# Mutating a minibinder against an Acidithiobacillaceae host attachment protein

Target, the host attachment protein (possibly a single domain of it): MGAKTWILVANGSSAKLYQRHTSLQMPEYLRAWSHEDSRKHAADLIADSAAGRSQQSFAHGARPAIEPQSSAKENEKQDFAAELGSFLNEERKQGAFEALILVASPEFLGLLREALDHPSQASLTLSVAKDYTHASAEELLRHINEHQEKP

Starting minibinder: SEEQREFIAELARAIFAELNELEKEIKAEEDEDEKERLQEQYDFYIYLLDILGKGPPLEEAKRIKKAFEASQ

The predicted pose of the binder on its target:
Amino acid sequence: MGAKTWILVANGSSAKLYQRHTSLQMPEYLRAWSHEDSRKHAADLIADSAAGRSQQSFAHGARPAIEPQSSAKENEKQDFAAELGSFLNEERKQGAFEALILVASPEFLGLLREALDHPSQASLTLSVAKDYTHASAEELLRHINEHQEKP
Amino acid sequence: SEEQREFIAELARAIFAELNELEKEIKAEEDEDEKERLQEQYDFYIYLLDILGKGPPLEEAKRIKKAFEASQ
């Protein structure tokens, strides 16, 4: 394949995007995304590293918040998939890739496919219903090549 | 700005390299407490990469670099 291929590896919590020009070369990192829980922890760390240790005063009223429930997390997964799909749809329109590989946990893969417009779905050359978000780039290449060998 | 884009791209490559090594370390680690700490560091690097992907101003990107260096 001489076409530029993008590989999105995702689950409901995070995603990584790679680019590959040939199946013989290691995928090259392009971008990553995080989901809600990761953002809270990292935002605190960035604030501490940037400067002053400010004792955080009340930013709002004194009432304690009600604890969140799991149904909000299901909505966030749909929003995350919509964000990723919108990004892929727009980049395809800009000519950033000609072929697309999706690697995602089974449920999230379905959400991603639903978020793609028709032209982006037509660009999809491989779907792998596996959560490989923790795989290194080398392991990811092996997994993808193994799936492409099987008719 | 082009200087901003080059700064962000170079920083992102460095963070991604550390992320790939962290993935190997997490899989090899058998101690649950240490694995949890490595996972927290992984989540932190993913978050930094997410912010960088949104194209922050150069001043904010420099703060992200400081946070990254402090975490190493």
């Amino acid at each position: 394949m001489g076409a530029k291929t993008w590989i999105l590896v995702a689950n409901g919590s995070s995603a990584k995007l790679y680019q590959r020009h040939t199946s013989l070369q290691m995928p090259e990192y392009l971008r990553a995304w995080s989901h809600e829980d990761s953002r809270k922890h990292a935002a605190d760390l960035i604030a501490d590293s940037a400067a002053g240790r400010s004792q955080q005063s009340f930013a709002h009223g004194a009432r304690p918040a009600i604890e969140p429930q799991s149904s909000a997390k299901e909505n966030e997964k749909q929003d995350f998939a919509a964000e990723l799909g919108s990004f892929l749809n727009e980049e395809r329109k800009q000519g950033a890739f000609e072929a697309l590989i999706l690697v995602a946990s089974p449920e999230f893969l379905g959400l991603l496919r639903e978020a793609l417009d028709h032209p982006s779905q037509a660009s999809l050359t491989l779907s792998v219903a596996k959560d490989y978000t923790h795989a290194s780039a080398e392991e990811l290449l092996r997994h993808i090549n193994e799936h492409q060998e099987k008719p | 700005s082009e200087e901003q884009r080059e700064f962000i791209a170079e920083l992102a490559r460095a963070i991604f390299a550390e992320l790939n090594e962290l993935e190997k370390e997490i899989k090899a680690e058998e101690d649950e407490d240490e694995k949890e700490r490595l996972q927290e560091q992984y989540d932190f690097y993913i978050y930094l990469l997410d912010i960088l992907g949104k194209g922050p101003p150069l001043e904010e990107a420099k703060r992200i670099k400081k946070a990254f260096e402090a975490s190493q």

Nothing was measured in a laboratory: every structure and every outcome described here was computed.

## p.Tyr42Ser and p.Gly53Trp

Introducing p.Tyr42Ser and p.Gly53Trp into the binder's second helix improved predicted binding. Tyr42 had rested on His134 in a target loop and hydrogen-bonded to the backbone of neighbouring Thr133, whereas the smaller serine hydrogen-bonded to His134. At binder position 53, a backbone hydrogen bond to target Arg31 gave way to tryptophan packing against that residue, a pairing that suits a broad aromatic ring. Neither mutation could be credited alone, and both were carried forward in what became the current lead.

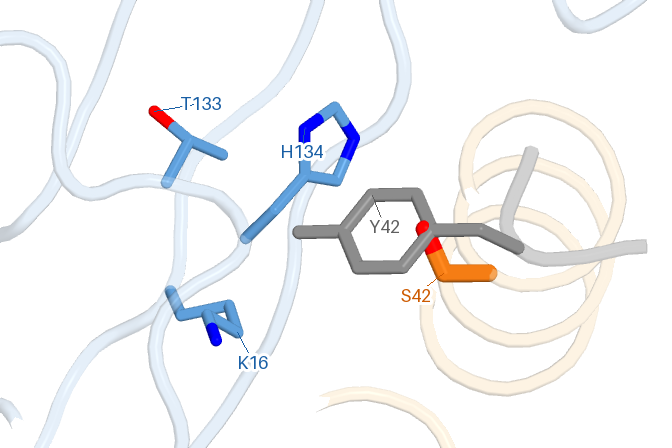
Close-up of p.Tyr42Ser with target Lys16, Thr133 and His134, showing the old side chain in gray, the new one in orange and the target's residues in blue. These views use one predicted model apiece and draw its polar contacts as dashes; the text counts only contacts that most of the models share.

## p.Asp50Glu and p.Trp53Lys

In this binder, p.Asp50Glu with p.Trp53Lys sharply reduced predicted binding, and no reliable complex emerged. Asp50 had touched target Trp33, hydrogen-bonded to the Ser34 backbone and formed a salt bridge with Arg39. The longer glutamate may have fitted that arrangement poorly, while lysine would have put a positive charge where tryptophan had covered target Arg31. Both were discarded.

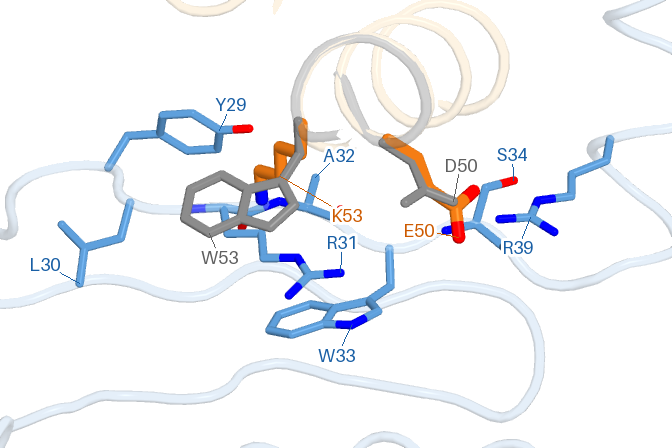
The p.Asp50Glu and p.Trp53Lys variant laid onto the earlier pose, with target Tyr29 through Ser34 and Arg39.

## p.Ile46Phe and p.Trp53Lys

Modelled with the target, the variant combining p.Ile46Phe and p.Trp53Lys seemed a much weaker binder, with no dependable placement. The binder's Ile46 had sat against Ser14 on a target strand, where a phenyl ring might have been too bulky. Lys53 featured in this decline and the previous one, which cast suspicion on it, although it was never tried alone. The current lead stayed.

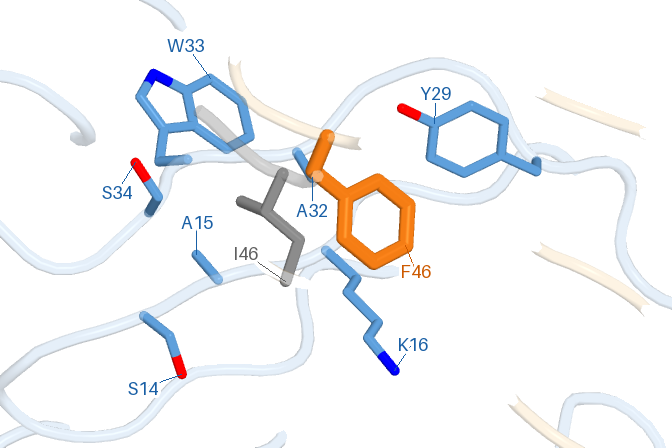
Close-up of p.Ile46Phe with target Ser14, Ala15, Lys16 and Ala32 through Ser34.

## p.Leu49Arg

When the p.Leu49Arg variant was assessed, it was predicted to bind far less strongly than the current lead. Leu49, in the binder's second helix, had nestled against Tyr29 and Ala32 of a target strand. Arginine left the binding mode unresolved, probably because a long, charged side chain suited this nonpolar patch badly. Leucine was retained.

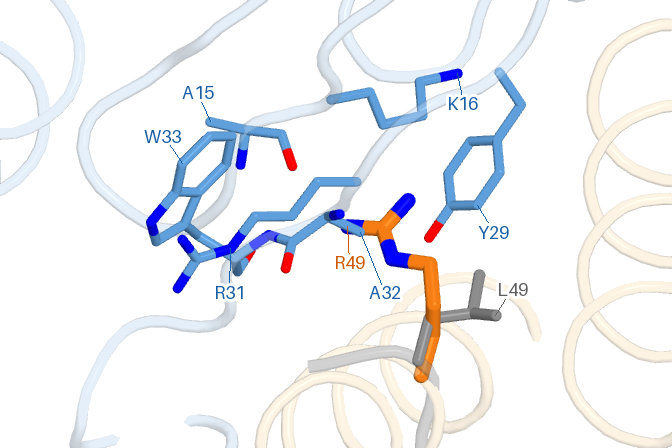
The p.Leu49Arg variant laid onto the earlier pose, with target Lys16, Tyr29, Arg31 and Ala32.

## p.Phe44Leu and p.Ile51Lys

In the variant carrying p.Phe44Leu and p.Ile51Lys, predicted recognition of the target roughly equalled that of the current lead. The binder's Phe44 had contacted target Ala42, Leu45, Ile46 and Phe58; leucine reached only Ala42 and Leu45. Binder position 51 merely grazed target Ile46 with either side chain. A smaller hydrophobic residue thus seemed adequate at 44, but neither mutation was adopted.

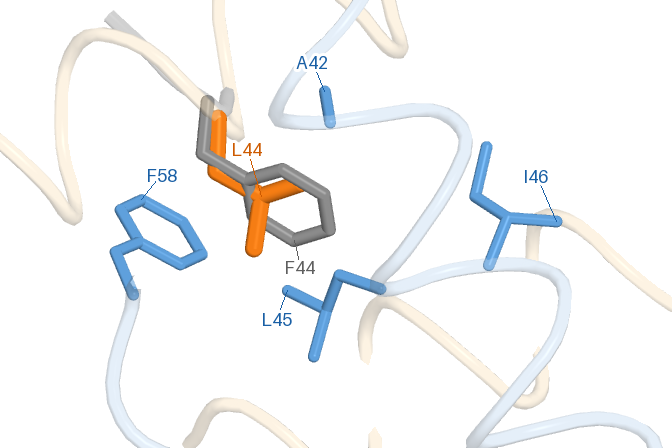
Close-up of p.Phe44Leu with target Ala42, Leu45, Ile46 and Phe58.

## p.Lys54Glu

Introducing p.Lys54Glu brought no real shift in predicted binding. The binder's Lys54 had lain near the like charge of target Arg39, so reversing its charge might have been expected to help. The glutamate, however, formed no salt bridge and only brushed target Arg31. The apparent repulsion probably cost little, and the lysine stayed.

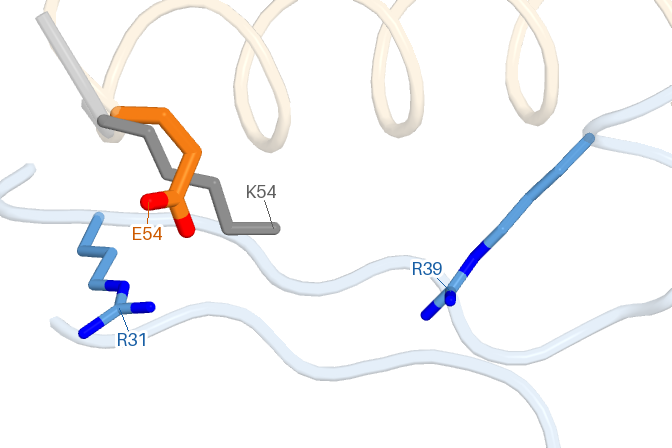
Close-up of p.Lys54Glu with target Arg31 and Arg39.

## p.Leu49Glu and p.Asp50Gln

In this binder, p.Leu49Glu with p.Asp50Gln greatly reduced predicted binding and left no trustworthy model of the complex. Glutamate put a charge where leucine had met target Tyr29 and Ala32. Glutamine removed the charge that had paired with target Arg39 and lengthened the side chain that had bonded to the Ser34 backbone. Either could have been responsible, and both were dropped.

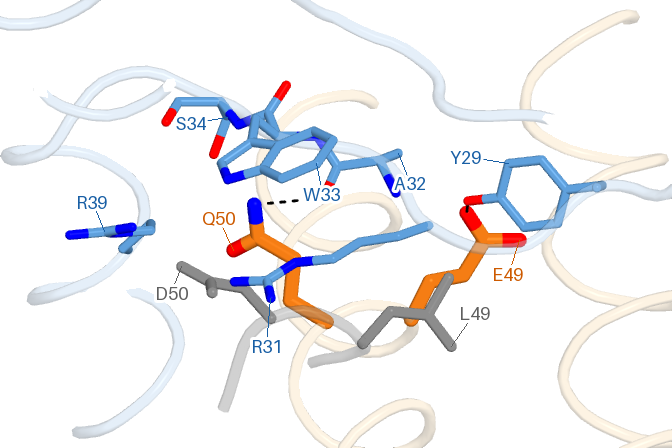
Close-up of p.Leu49Glu and p.Asp50Gln with target Tyr29, Arg31 through Ser34 and Arg39.

## p.Phe16Trp and p.Glu40Leu

The variant with p.Phe16Trp and p.Glu40Leu, modelled in complex with the target, appeared to be a stronger binder. In the binder's first helix, Phe16 had touched target Tyr18 and Tyr29; the larger tryptophan spread across the strand residues Lys16, Tyr29, Arg31 and Ala32. In the second helix, Glu40 had leaned on target His60, whereas leucine found a hydrophobic partner in Phe58. Better packing at either site could have explained the gain, and this variant became the current lead.

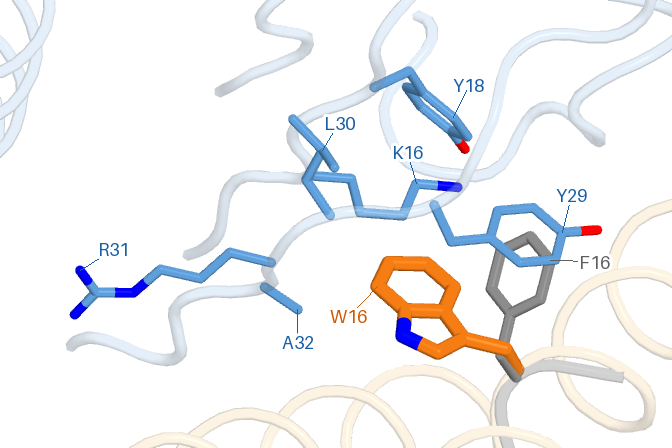
Close-up of p.Phe16Trp with target Lys16, Tyr18 and Tyr29 through Ala32.

## p.Asp50Ala and p.Arg63Tyr

Assessed against the target, the p.Asp50Ala and p.Arg63Tyr variant was predicted to bind less strongly than the current lead. Alanine still touched target Trp33 but could not make the aspartate's hydrogen bond to the Ser34 backbone. In the binder's third helix, Arg63 had rested on target Ala50, while tyrosine only skimmed target Ile46. The missing hydrogen bond was a plausible cause, though not an isolated one, and the pair was set aside.

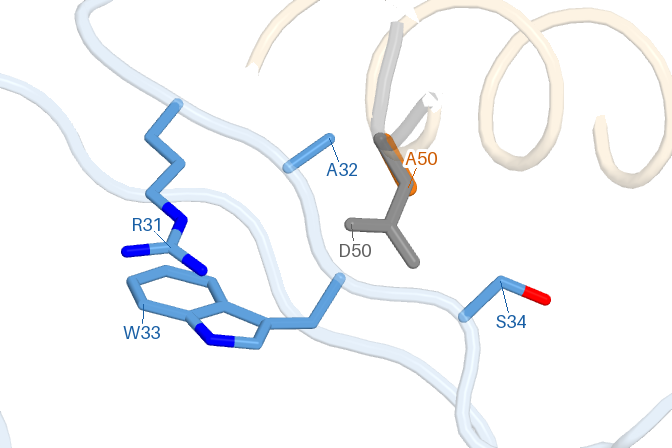
Close-up of p.Asp50Ala with target Arg31, Ala32, Trp33 and Ser34.

## p.Trp16Asn and p.Trp53Gly

With p.Trp16Asn and p.Trp53Gly, predicted recognition was far poorer than in the current lead. Asparagine kept contact with target Tyr29 but lost Lys16, Arg31 and Ala32. Glycine restored the backbone hydrogen bond to target Arg31 while giving up the tryptophan's packing on Arg31 and Phe87. Removing both rings uncovered target surface, which that bond apparently could not offset. Both tryptophans were kept.

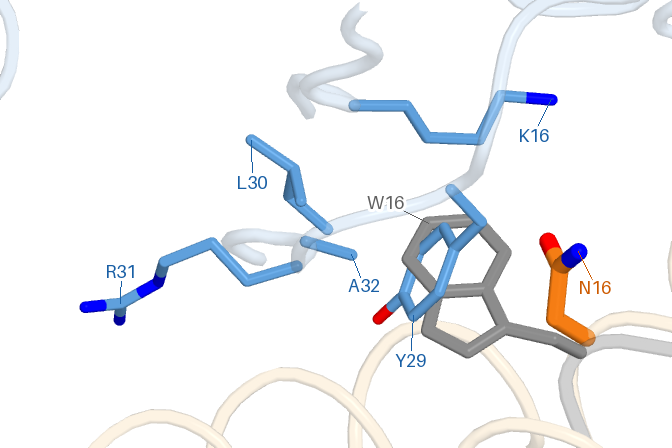
Close-up of p.Trp16Asn with target Lys16 and Tyr29 through Ala32.

## p.Trp16Asn

Introducing p.Trp16Asn alone produced a steep decline in predicted binding, with no convincing pose. The binder's Trp53 therefore could not make up for this substitution. A short, polar amide presumably could not replace the ring that had spanned target Lys16, Tyr29, Arg31 and Ala32. The current lead was unchanged.

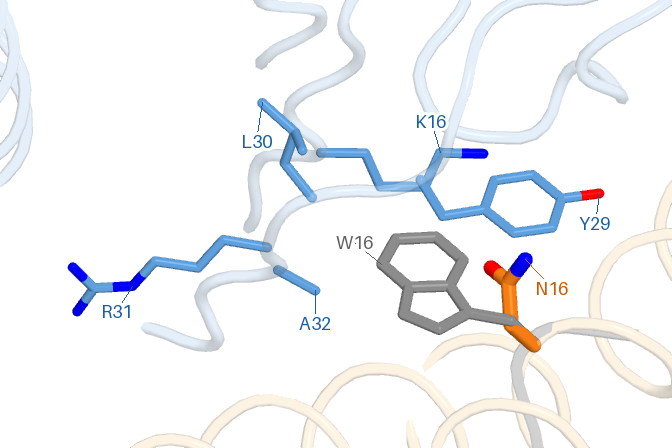
The p.Trp16Asn variant laid onto the earlier pose, with target Lys16 and Tyr29 through Ala32.

## p.Phe44Trp and p.Leu49Asn

In this binder, p.Phe44Trp with p.Leu49Asn severely reduced predicted binding, and the complex could not be modelled with confidence. Tryptophan may have crowded the patch of target Ala42, Leu45, Ile46 and Phe58 that phenylalanine had occupied. Asparagine replaced leucine's nonpolar contact with target Ala32, echoing the earlier declines with charged residues at binder position 49. Their shares could not be separated, and neither was kept.

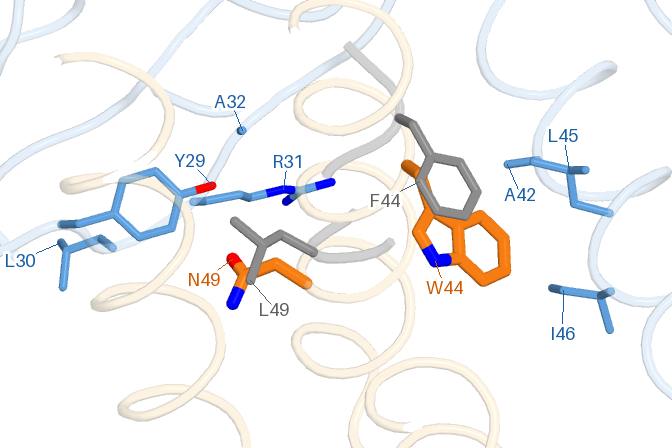
Close-up of p.Phe44Trp and p.Leu49Asn with target Tyr29, Ala32, Ala42, Leu45 and Ile46.

## p.Ala67Pro and p.Ala70Glu

In its modelled complex, the p.Ala67Pro and p.Ala70Glu variant looked to be a weaker binder. Near the end of the binder's third helix, Ala67 had packed against target Ile46, and Ala70 had lightly touched target Ser49 and Gln55. Neither replacement held a steady contact. Proline lacks the backbone amide hydrogen that a helix relies on and may have distorted this segment. The alanines remained.

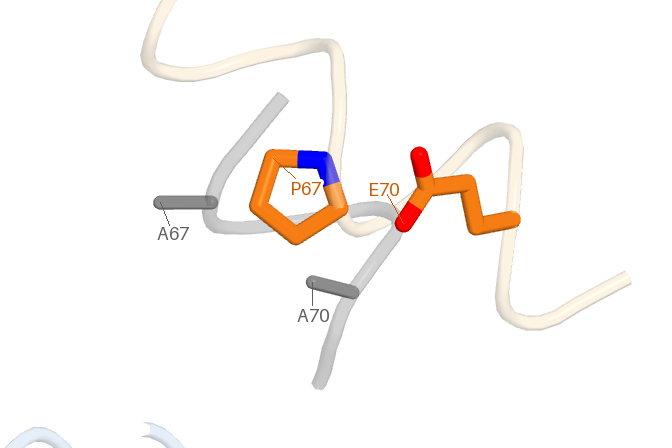
Close-up of p.Ala67Pro and p.Ala70Glu, with the old binder laid onto the new pose and no target residue near enough to draw.

## p.Glu23Val and p.Glu36Asn

On assessment, the variant bearing p.Glu23Val and p.Glu36Asn was predicted to bind much less strongly than the current lead. Glu23, in the binder's first helix, had formed a salt bridge with target Lys16 while lying against the His134 to Ser136 loop. Valine preserved the loop contacts but lost the bridge. Binder position 36 had no consistent target contact before or after, making the lost charge pair the likelier cause. Both mutations were rejected.

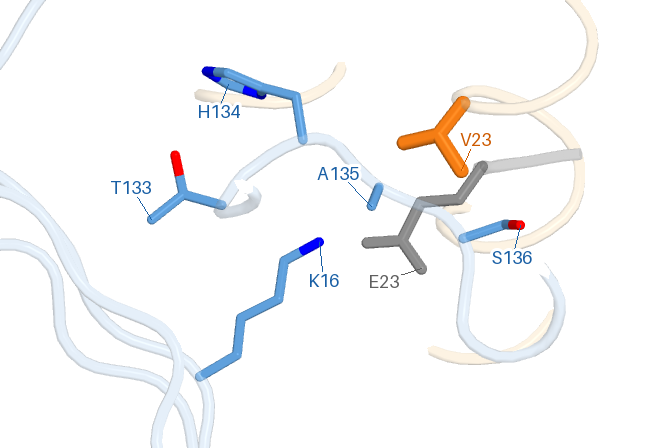
Close-up of p.Glu23Val with target Lys16 and Thr133 through Ser136.

## p.Asp43Thr and p.Tyr47Leu

In the p.Asp43Thr and p.Tyr47Leu variant, computed recognition was about level with the current lead's. Binder position 43 traded a hydrogen bond to target His134 for packing on target Glu36. Leu47 kept the tyrosine's contacts with target Ser34, Arg39 and Ala42 but missed Ile46. Elsewhere, the binder's Asp50 regained its salt bridge with target Arg39, while Phe44 lost some packing. Gains and losses may have cancelled, and the variant was not adopted.

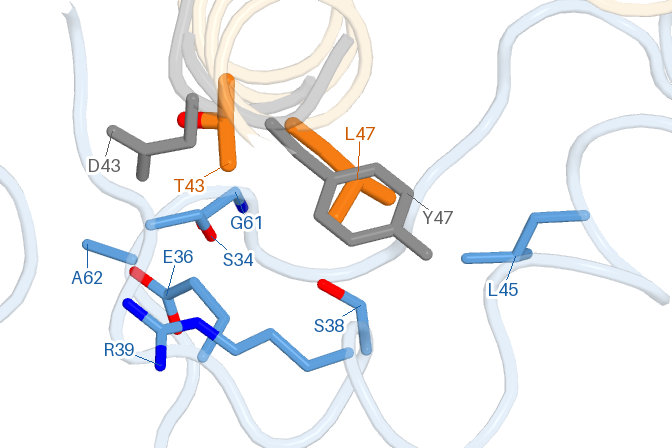
Close-up of p.Asp43Thr and p.Tyr47Leu with target Ser34, Glu36, Arg39 and Leu45.

## p.Glu23Lys

Introducing p.Glu23Lys caused a large decline in predicted binding and left the binder without a credible position on the target. A positive charge now replaced the carboxylate that had paired with target Lys16, presumably turning attraction into repulsion. Together with the valine variant, this suggested that binder position 23 needed its negative charge, and the glutamate stayed.

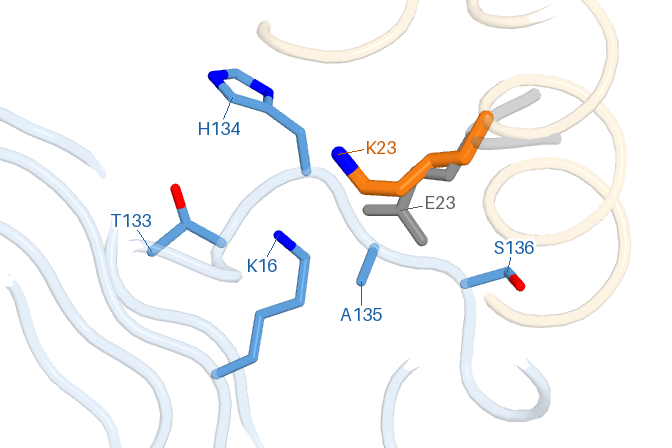
Close-up of p.Glu23Lys with target Lys16 and Thr133 through Ser136.

## p.Gln4Arg

In this binder, p.Gln4Arg boosted predicted binding. Position 4, near the start of the first helix, made no lasting target contact as either glutamine or arginine. The binder's Arg37 even lost its packing on target Phe58 and Ala59, and Leu40 lost Phe58. The contacts did not explain the improvement, but the variant became the current lead.

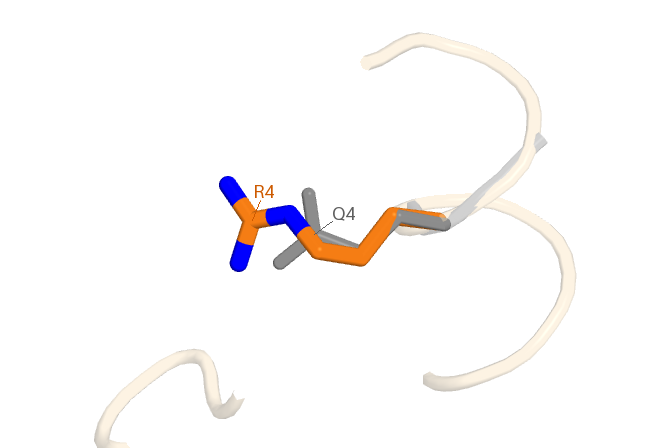
Close-up of p.Gln4Arg, with the old binder laid onto the new pose and no target residue within drawing range.

## p.Leu49Tyr and p.Asp50Thr

Modelled alongside the target, the p.Leu49Tyr and p.Asp50Thr variant seemed a far weaker binder, and its placement was uncertain. Tyrosine may have been too large or too polar for leucine's spot against target Ala32. Threonine, branched and uncharged, may have failed to reproduce the aspartate's fit against target Trp33 and the Ser34 backbone. Neither mutation was carried forward.

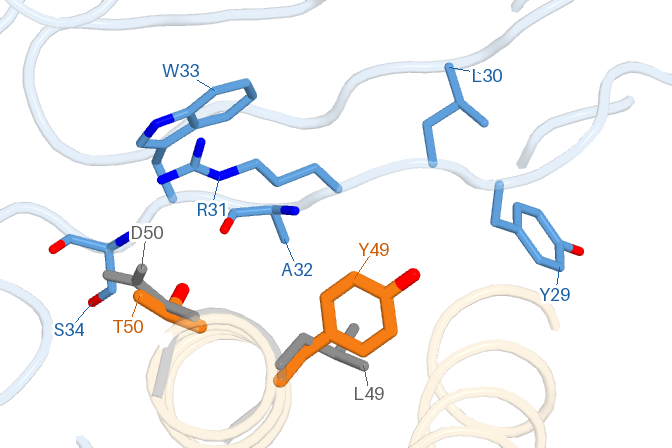
The p.Leu49Tyr and p.Asp50Thr variant laid onto the earlier pose, with target Tyr29 through Ser34.

## p.Arg37Lys

When p.Arg37Lys was assessed, the variant was predicted to bind about as strongly as the current lead. Arg37, in the binder's second helix, had only glanced against target Phe58, and lysine just reached target Ala59. Exchanging one positive side chain for another at this fringe apparently mattered little, so arginine was retained.

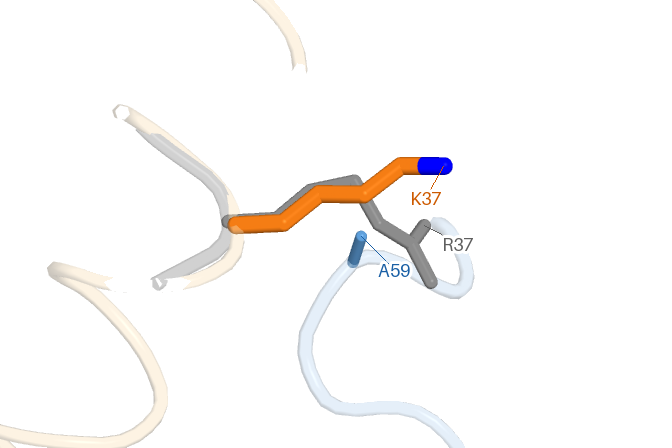
Close-up of p.Arg37Lys with target Ala59, the old binder laid onto the new pose.

## The best design overall

The best design carried p.Gln4Arg, p.Phe16Trp, p.Glu40Leu, p.Tyr42Ser and p.Gly53Trp. It was predicted to bind far better than the starting minibinder, through a confidently modelled interface.

Final sequence: SEERREFIAELARAIWAELNELEKEIKAEEDEDEKERLQLQSDFYIYLLDILWKGPPLEEAKRIKKAFEASQ

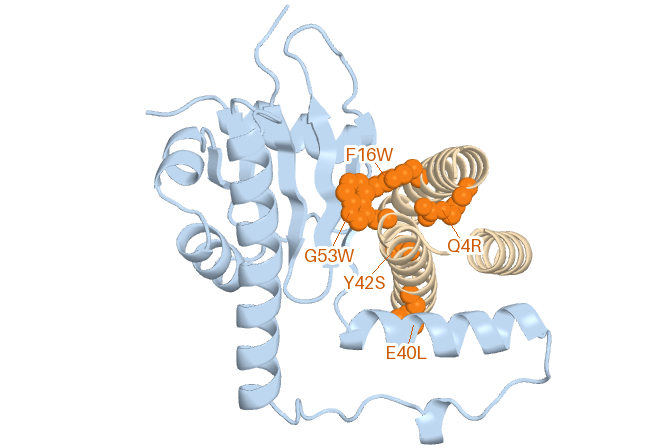
The whole final complex, with the target in pale blue, the binder in pale orange and side chains differing from the start as orange spheres.

## What this target wanted from a binder

The predictions favored nonpolar cover for the target strand running from Tyr29 to Ser34. That meant a large aromatic side chain at binder position 16 and leucine at 49 against target Ala32. Tryptophan at binder position 53, over target Arg31 and Phe87, also belonged to the favored set, though its contribution was never isolated.

They also favored acidic residues at two binder positions: Glu23, paired with target Lys16, and Asp50, bonded to the target's Ser34 backbone. The case for Asp50 was less direct, because it always changed alongside another residue. Hydrophobic side chains at binder positions 44, 46 and 47 completed the packing, with leucine apparently tolerated at 44 and 47. In the final model, the binder's Ser42 hydrogen-bonded to target His134, while Asn20, Lys24 and Lys27 made polar contacts with target Ala137 through Glu139.

The predictions argued most clearly against asparagine at binder position 16, lysine at 23 and arginine at 49. Paired mutations also cautioned against other polar residues at 49, lysine at 53, added bulk at 44 or 46, and proline in the third helix. Swaps at the binder's peripheral positions 37 and 54 made little predicted difference, and the computed benefit of Arg4 remained unexplained.